The target is SsrA-binding protein from an Elusimicrobiota bacterium.

Target sequence: MSKAQSKNILNTNRKAHHRYHILETVEAGIVLTGSEVKSAKTGGLNLSDSYAVLKNGEAWLLNCHIAPYAYDALGMRQAEPTRSRKLLLKKQEIAKMMSKAQAKGWTVIPVEVYVNEKGLVKVLLGLAQGKSGPDRRDDIKRKDLERELGRKYKLH

Starting binder sequence: QNEFDFDEEDLDEETRDLIQFIRETAKNFPPEVIRKMIELFVEEVQDEDWSEETLMDLAIWIIENLAAEAEAEEQQ

Structure prediction before any mutation:
């Protein structure tokens, strides 16, 4: 227990660990409005059922719920609670994640959201593979099984 | 007061342009808040792995986070 750490966790995606093997993680910024930042920092952010999408060289967080900020009594400038939000990742991180998601059928999910020591809201993303059959009788895409075999080589 | 660990002239053009964007976008905030926004932006950019589109969003991300903190502190 040696290093200082000033990570203030705002929400943990417990469903992510239940439904997926989290194979890799990467940290991203997330573009929020000022009211969304206030809401997230006061407990209004929920990662359940959220996930990330990579397209056109960008990363986006979908279906993340941020409650309207409670002290905005007028309620008028509230962003849609589950609007899509841009994730801030370096070019090489985006390229690596896109390559793995496309090649292996992995999905990108948020694992936790926290405030770092600089006061910035960050999202820890996981590259994840669905556990076999959480949806028991799933219409299996044969490719998912092939990707499970491939992941053993990556842990190398 | 000259407060930055960097010289703006040593930064690349995209970074300088975005520092100017920060100054213009946040011009109504206290100078100390603007200064911190710029410091954090330069720290986050140092690793030139960012795309140009993401650099703009990085600046916005920092502005929104620090503006929200400054507004919350004033309302207490």
């Amino acid at each position: 227990m040696s290093k200082a750490q000033s990570k203030n966790i705002l929400n943990t995606n417990r469903k992510a660990h239940h439904r997926y093997h989290i194979l890799e993680t990467v940290e991203a910024g997330i573009v929020l409005t000022g009211s969304e930042v206030k809401s997230a920092k006061t407990g209004g952010l929920n990662l359940s059922d959220s996930y990330a999408v990579l397209k056109n060289g960008e990363a986006w967080l979908l279906n993340c719920h941020i409650a309207p900020y409670a002290y905005d009594a007028l309620g008028m400038r509230q962003a849609e609670p589950t609007r899509s939000r841009k994730l801030l990742l370096k070019k090489q991180e985006i390229a690596k994640m896109m390559s793995k998601a496309q090649a292996k059928g992995w999905t990108v999910i948020p694992v936790e959201v926290y405030v770092n020591e600089k006061g910035l809201v960050k999202v820890l993303l996981g590259l994840a593979q669905g556990k076999s059959g959480p949806d028991r009788r799933d219409d299996i895409k044969r490719k998912d099984l092939e990707r499970e075999l491939g992941r053993k080589y990556k842990l190398h | 007061q000259n407060e930055f660990d960097f010289d703006e002239e040593d930064l690349d053009e995209e970074t300088r342009d975005l520092i100017q964007f920060i100054r213009e976008t946040a011009k109504n905030f206290p100078p100390e808040v603007i200064r911190k926004m710029i410091e954090l932006f330069v720290e986050e950019v140092q690793d030139e792995d960012w795309s140009e589109e993401t650099l703009m969003d990085l600046a916005i991300w920092i502005i929104e986070n620090l503006a929200a903190e400054a507004e919350a502190e004033e309302q207490q």

Each effect reflects how a model rates a predicted interface, so structures and outcomes alike are computed, not measured.

## Round 1

Q: What does glutamine in place of Glu43, in the binder's second helix, do?

A: Predicted affinity is about unchanged, and the starting design remains the current lead. Glu43 forms a salt bridge with target Lys118, which glutamine only grazes. Binder Glu44 also loses its bridge to target Lys122, so both pairings seem dispensable.

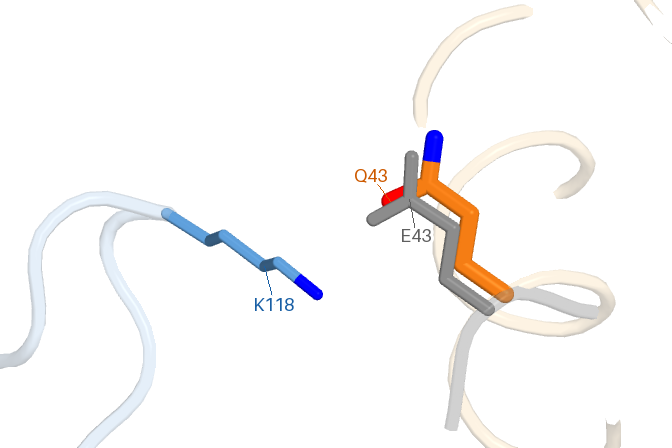
Glutamine (orange) in place of binder Glu43 (gray), with target Lys118 (blue). Throughout, dashed lines are the polar contacts of just the one model drawn; a bond that most other predictions lack is treated as absent in the text.

## Round 2

Q: How does aspartate in place of Trp50, in the loop between the binder's second and third helices, fare?

A: The modelled interaction gets weaker. Trp50 lies against target Leu88, Leu89 and Lys90, whereas the variant cannot be placed reliably. A small, charged group probably cannot replace that broad nonpolar surface.

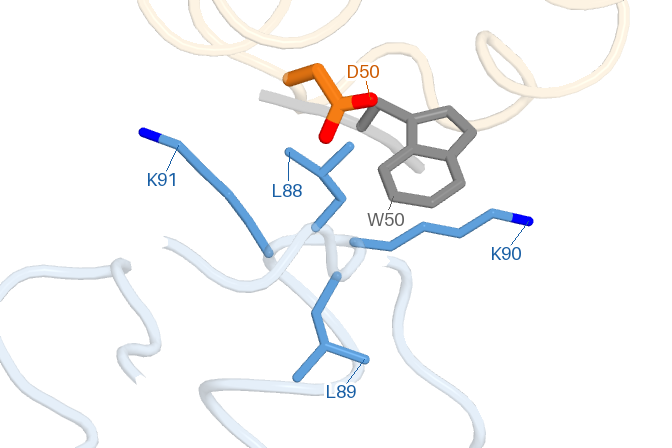
Aspartate in place of binder Trp50, with target Leu88 through Lys91.

## Round 3

Q: What about glutamine in place of Asp57, in the binder's third helix?

A: Predicted affinity decreases. Asp57 touches target Val31 and pairs with target Lys86. Glutamine is neutral and longer, but the variant's position is too uncertain to show which difference matters.

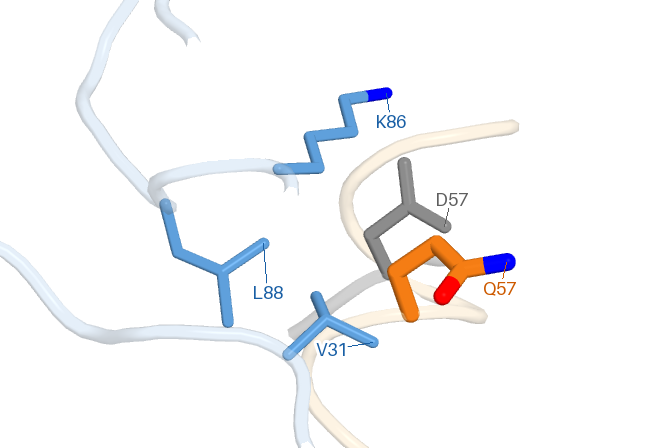
Glutamine in place of binder Asp57, with target Val31, Lys86 and Leu88.

## Round 4

Q: What follows from glycine in place of Glu71, late in the binder's third helix?

A: The modelled interface deteriorates. Glycine cannot make glutamate's salt bridge to target Lys38, and no clear binding mode emerges. It may also loosen the helix.

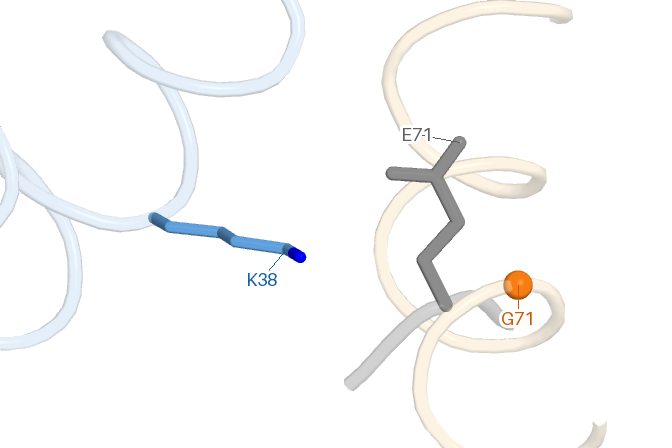
Glycine in place of binder Glu71, with target Lys38.

## Round 5

Q: How does glutamine in place of Asn65, midway along that helix, compare?

A: It is expected to hurt. Asn65 fits against target Val37 and Leu120 and hydrogen-bonds to the backbone of target Val121. Glutamine's extra carbon may push the amide out of position, though the variant's placement is too doubtful to confirm this.

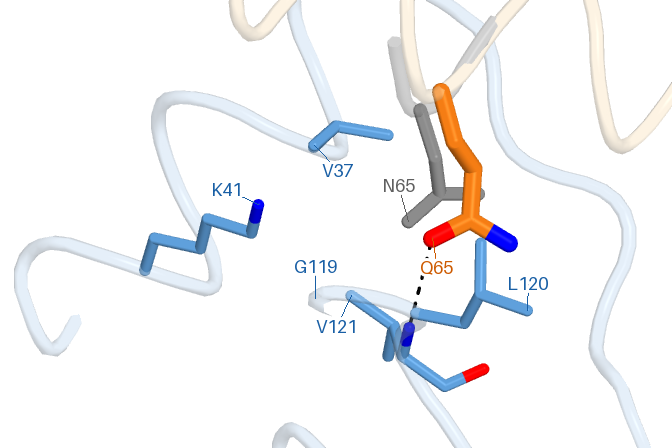
Glutamine in place of binder Asn65, with target Val37, Leu120 and Val121.

## Round 6

Q: What does alanine in place of binder Asp57 do?

A: Predicted affinity increases, and this becomes the current lead. Alanine still rests against target Lys86, without the salt bridge or the contact with target Val31. The contacts alone do not explain the gain. Since glutamine also removes the charge yet fares worse, alanine's compactness or preference for helices may be responsible.

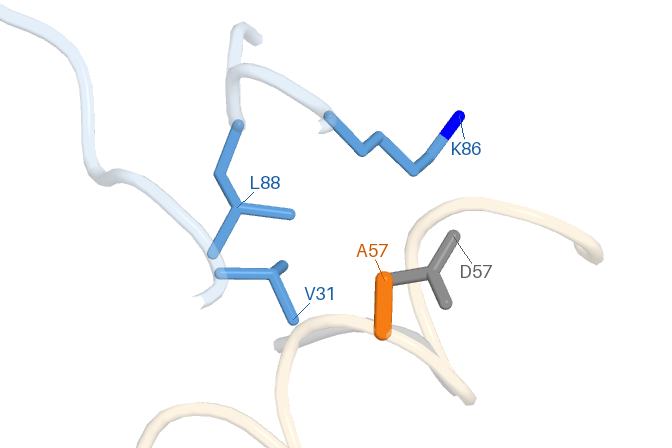
Alanine in place of binder Asp57, with target Val31, Lys86 and Leu88.

## Round 7

Q: What if the binder has aspartate in place of Leu40, glutamate in place of Asp49, leucine in place of Ala57 and tryptophan in place of Asn65?

A: The modelled interaction gets much weaker. In the current lead, Leu40 leans on target Lys118, and Asp49 shares a backbone hydrogen bond with target Lys91. The variant has no dependable placement. Bulk at binder positions 57 and 65 may crowd the interface, but no single mutation can be blamed.

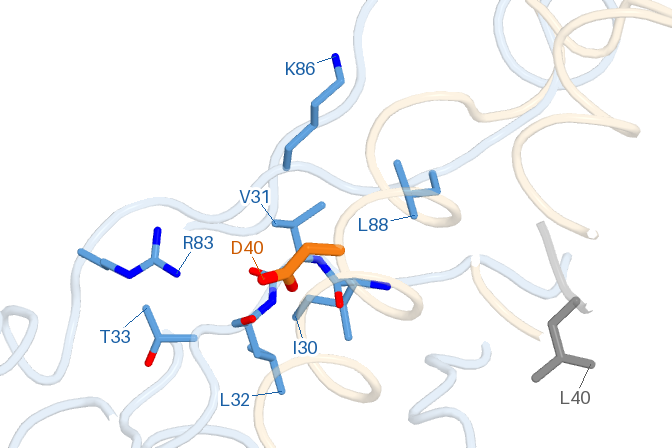
Aspartate in place of binder Leu40, overlaid on the earlier pose, with target Val31, Lys86 and Leu88.

## Round 8

Q: How does lysine in place of binder Glu71 fare?

A: Predicted affinity decreases sharply. The salt bridge partner of target Lys38 becomes another positive charge, and the complex turns uncertain. Repulsion would explain why this costs more than glycine.

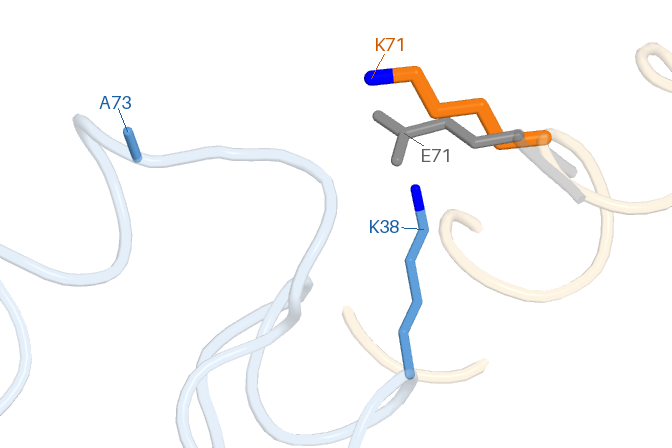
Lysine in place of binder Glu71, with target Lys38 and Ala73.

## Round 9

Q: What if the binder takes leucine in place of Ile19, threonine in place of Glu44, aspartate in place of Ala57 and alanine in place of Trp61?

A: It is a poorer predicted binder. Trp61, in the third helix, covers target Gly29, Leu88, Leu120 and Lys122 and hydrogen-bonds to the target backbone at Ile30 and Val121. Alanine merely brushes this patch, while Asp57 regains its bridge to target Lys86. Binder positions 19 and 44 have little or no contact to lose. Removing the ring plausibly hurts, but the earlier gain at 57 is undone too.

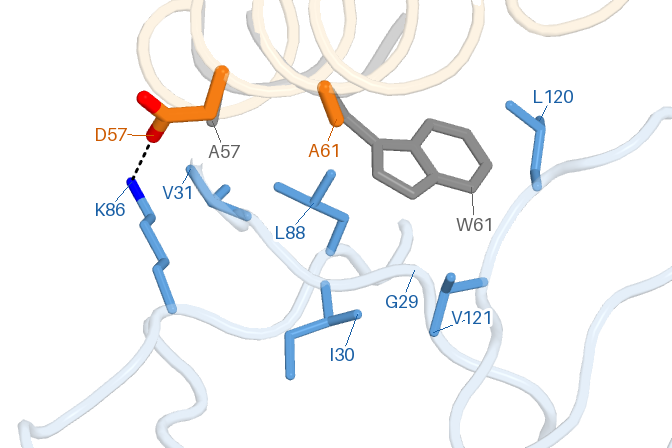
Alanine in place of binder Trp61 and aspartate in place of Ala57, with target Ile30, Lys86, Leu88 and Leu120.

## Round 10

Q: What about alanine in place of binder Glu71?

A: The modelled interaction gets weaker. The bridge to target Lys38 goes, and the binder finds no settled position. Alanine suits helices, so losing the glutamate side chain probably explains glycine's result as well.

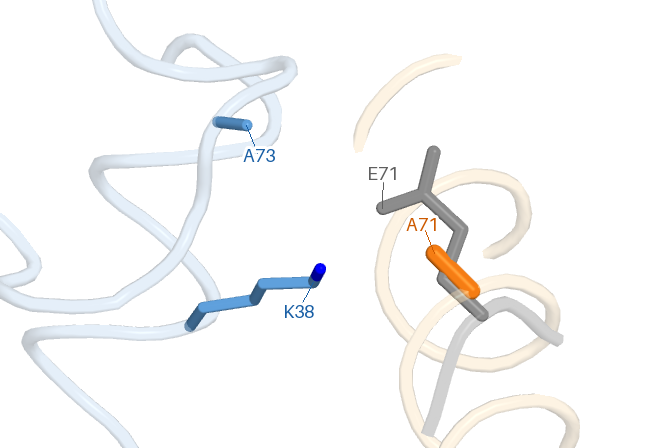
Alanine in place of binder Glu71, with target Lys38 and Ala73.

## Round 11

Q: How does the binder respond to lysine in place of Asp47, valine in place of Leu58, isoleucine in place of Asn65 and serine in place of Glu71?

A: The modelled interface deteriorates severely. These mutations remove the side chains that pair with target Lys90 and Lys38 and bond to target Val121, and no trustworthy arrangement remains. The losses may add up, but cannot be separated.

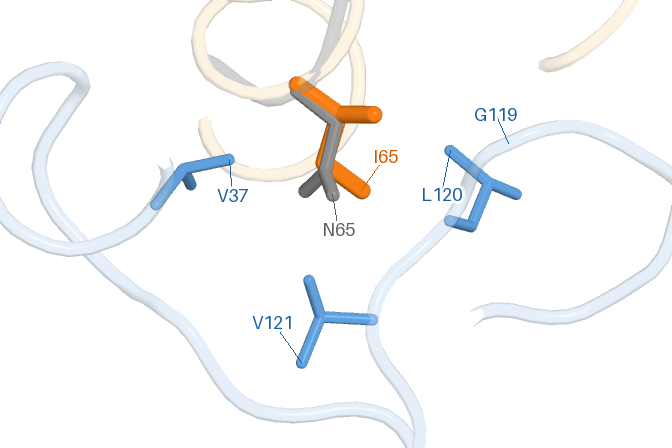
Isoleucine in place of binder Asn65, overlaid on the earlier pose, with target Val37, Leu120 and Val121.

## Round 12

Q: What does methionine in place of Ala72, late in the binder's third helix, do?

A: The modelled interaction gets much stronger, and Met72 joins Ala57 in the current lead. Ala72 makes no lasting contact, whereas methionine reaches target Lys38. Its flexible, nonpolar side chain likely suits lysine's hydrocarbon stem. Binder Trp50 also regains contact with target Leu88.

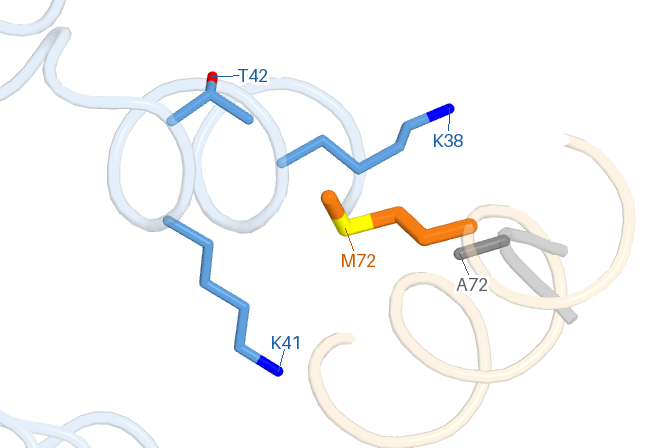
Methionine in place of binder Ala72, with target Lys38, Lys41 and Thr42.

## Round 13

Q: What if the binder has arginine in place of Glu44, glutamate in place of Asp49, glutamine in place of Glu53 and isoleucine in place of Leu58?

A: Predicted affinity decreases greatly. Beforehand, Asp49 bonds to the target backbone at Lys91 and Gln92, Leu58 meets target Leu88, and Glu53 sits near the like-charged target Glu58. Disturbed loop contacts or added positive charge may outweigh any relief of repulsion, but the variant's uncertain placement leaves the cause open.

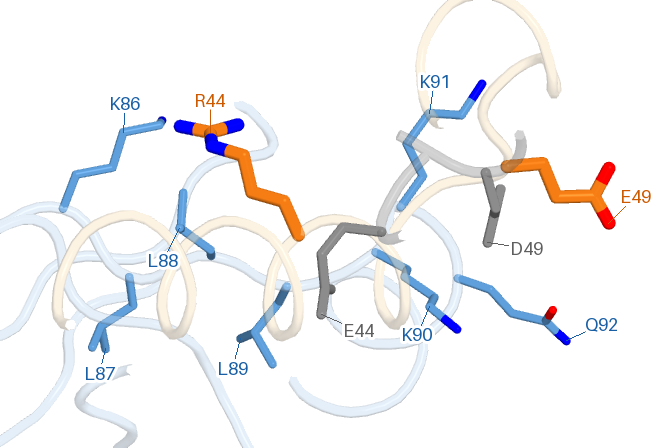
Glutamate in place of binder Asp49 and arginine in place of Glu44, overlaid on the earlier pose, with target Lys86 through Gln92.

## Round 14

Q: How does tyrosine in place of binder Glu71 compare?

A: It makes a far poorer predicted binder. The ring lies against target Lys38 and the target's own Tyr71, but the salt bridge disappears, and binder Leu58 leaves target Leu88. Packing apparently cannot substitute for charge here.

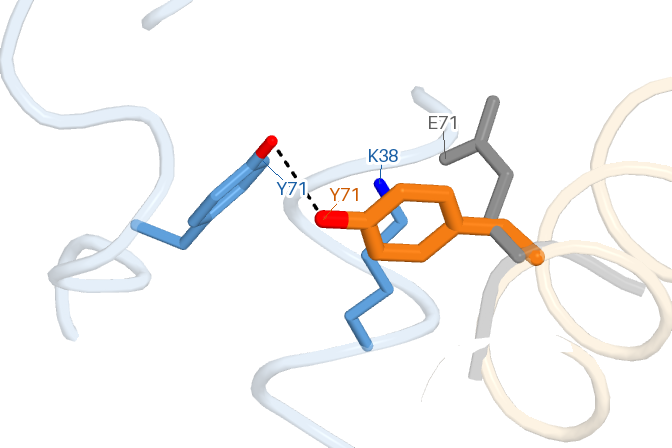
Tyrosine in place of binder Glu71, with target Lys38 and Tyr71.

## Round 15

Q: What if the binder takes tyrosine in place of Trp61, isoleucine in place of Glu64, phenylalanine in place of Leu66 and phenylalanine in place of Glu71?

A: The combination is expected to hurt. Tyr61 keeps much of tryptophan's packing but loses the hydrogen bond to target Ile30. Ile64 gives up the bond to target Gly34, Phe66 finds no regular partner, and Phe71 touches target Lys38 without a salt bridge. These polar losses probably outweigh a bridge gained between binder Glu44 and target Lys122.

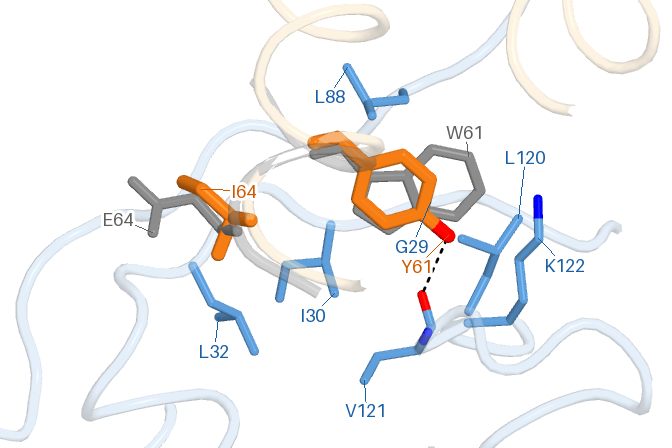
Tyrosine in place of binder Trp61 and isoleucine in place of Glu64, with target Ile30, Leu32, Leu88 and Val121.

## Round 16

Q: How does the binder fare with arginine in place of Glu43, glycine in place of Ala57, tyrosine in place of Trp61 and leucine in place of Asn65?

A: The modelled interface deteriorates markedly. Arginine reverses the charge facing target Lys118, glycine may destabilize the helix, tyrosine shrinks the ring, and leucine lacks the amide that suits the target backbone at Val121. Any of these could contribute, and the predicted complex is too unreliable to decide.

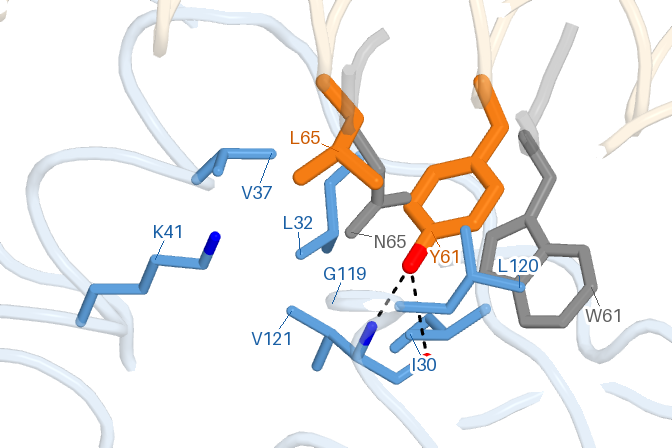
Tyrosine in place of binder Trp61 and leucine in place of Asn65, with target Ile30, Val37, Leu120 and Val121.

## Round 17

Q: What if the binder has asparagine in place of Asp7, isoleucine in place of Leu40, lysine in place of Leu66 and glutamate in place of Gln75?

A: Predicted affinity increases, and all four mutations enter the current lead. Glu75 keeps the hydrogen bond to target Tyr69, adds a salt bridge to target Lys38 and rests on target Tyr71, despite the nearby negative charge of target Asp72. Leu66 only skims target Leu120, whereas Lys66 bonds to the backbone of target Lys118. Ile40 retains target Lys118 but loses Leu120, and binder position 7 stays out of contact. The new polar contacts are likely contributors, though none is tested alone.

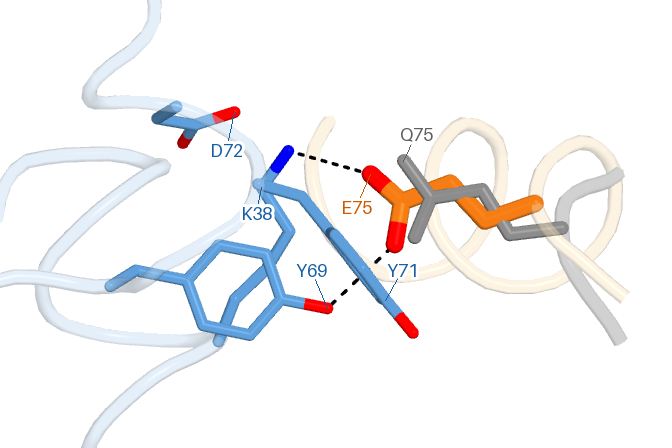
Glutamate in place of binder Gln75, with target Lys38, Tyr69, Tyr71 and Asp72.

## What the predictions favor

The best design overall carries Asn7, Ile40, Ala57, Lys66, Met72 and Glu75, and is a far better predicted binder than the start.

Final sequence: QNEFDFNEEDLDEETRDLIQFIRETAKNFPPEVIRKMIEIFVEEVQDEDWSEETLMALAIWIIENKAAEAEMEEEQ

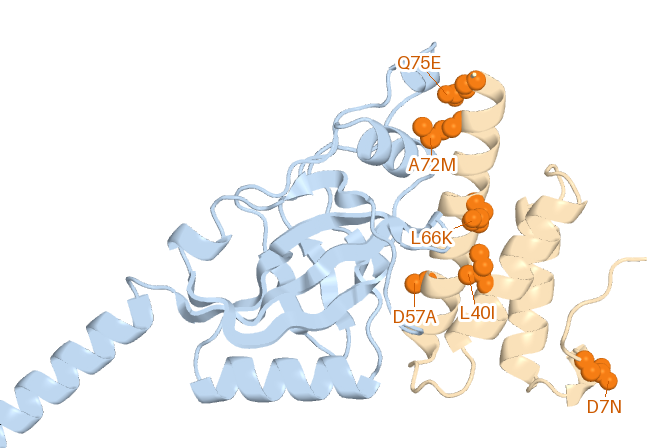
The final complex, with the target pale blue, the binder pale orange and side chains that differ from the start as orange spheres.

The predictions favor a binder that covers the target's nonpolar patch around Leu88 and Leu120 and bonds to its exposed backbone. The binder's Trp50 and Trp61 supply large rings, while its Asp49, Trp61, Glu64 and Asn65 supply hydrogen bonds. Single mutations support keeping Trp50 and Asn65; the case for the others rests on contacts and combined mutations.

Target Lys38 is best served by glutamate at binder position 71 and methionine at 72, perhaps with another glutamate at 75. Other salt bridges appear less important, since binder position 43 tolerates glutamine and 57 prefers alanine. In the binder, the predictions argue against aspartate at 50, glutamine at 57 or 65, and a neutral or positive side chain at 71.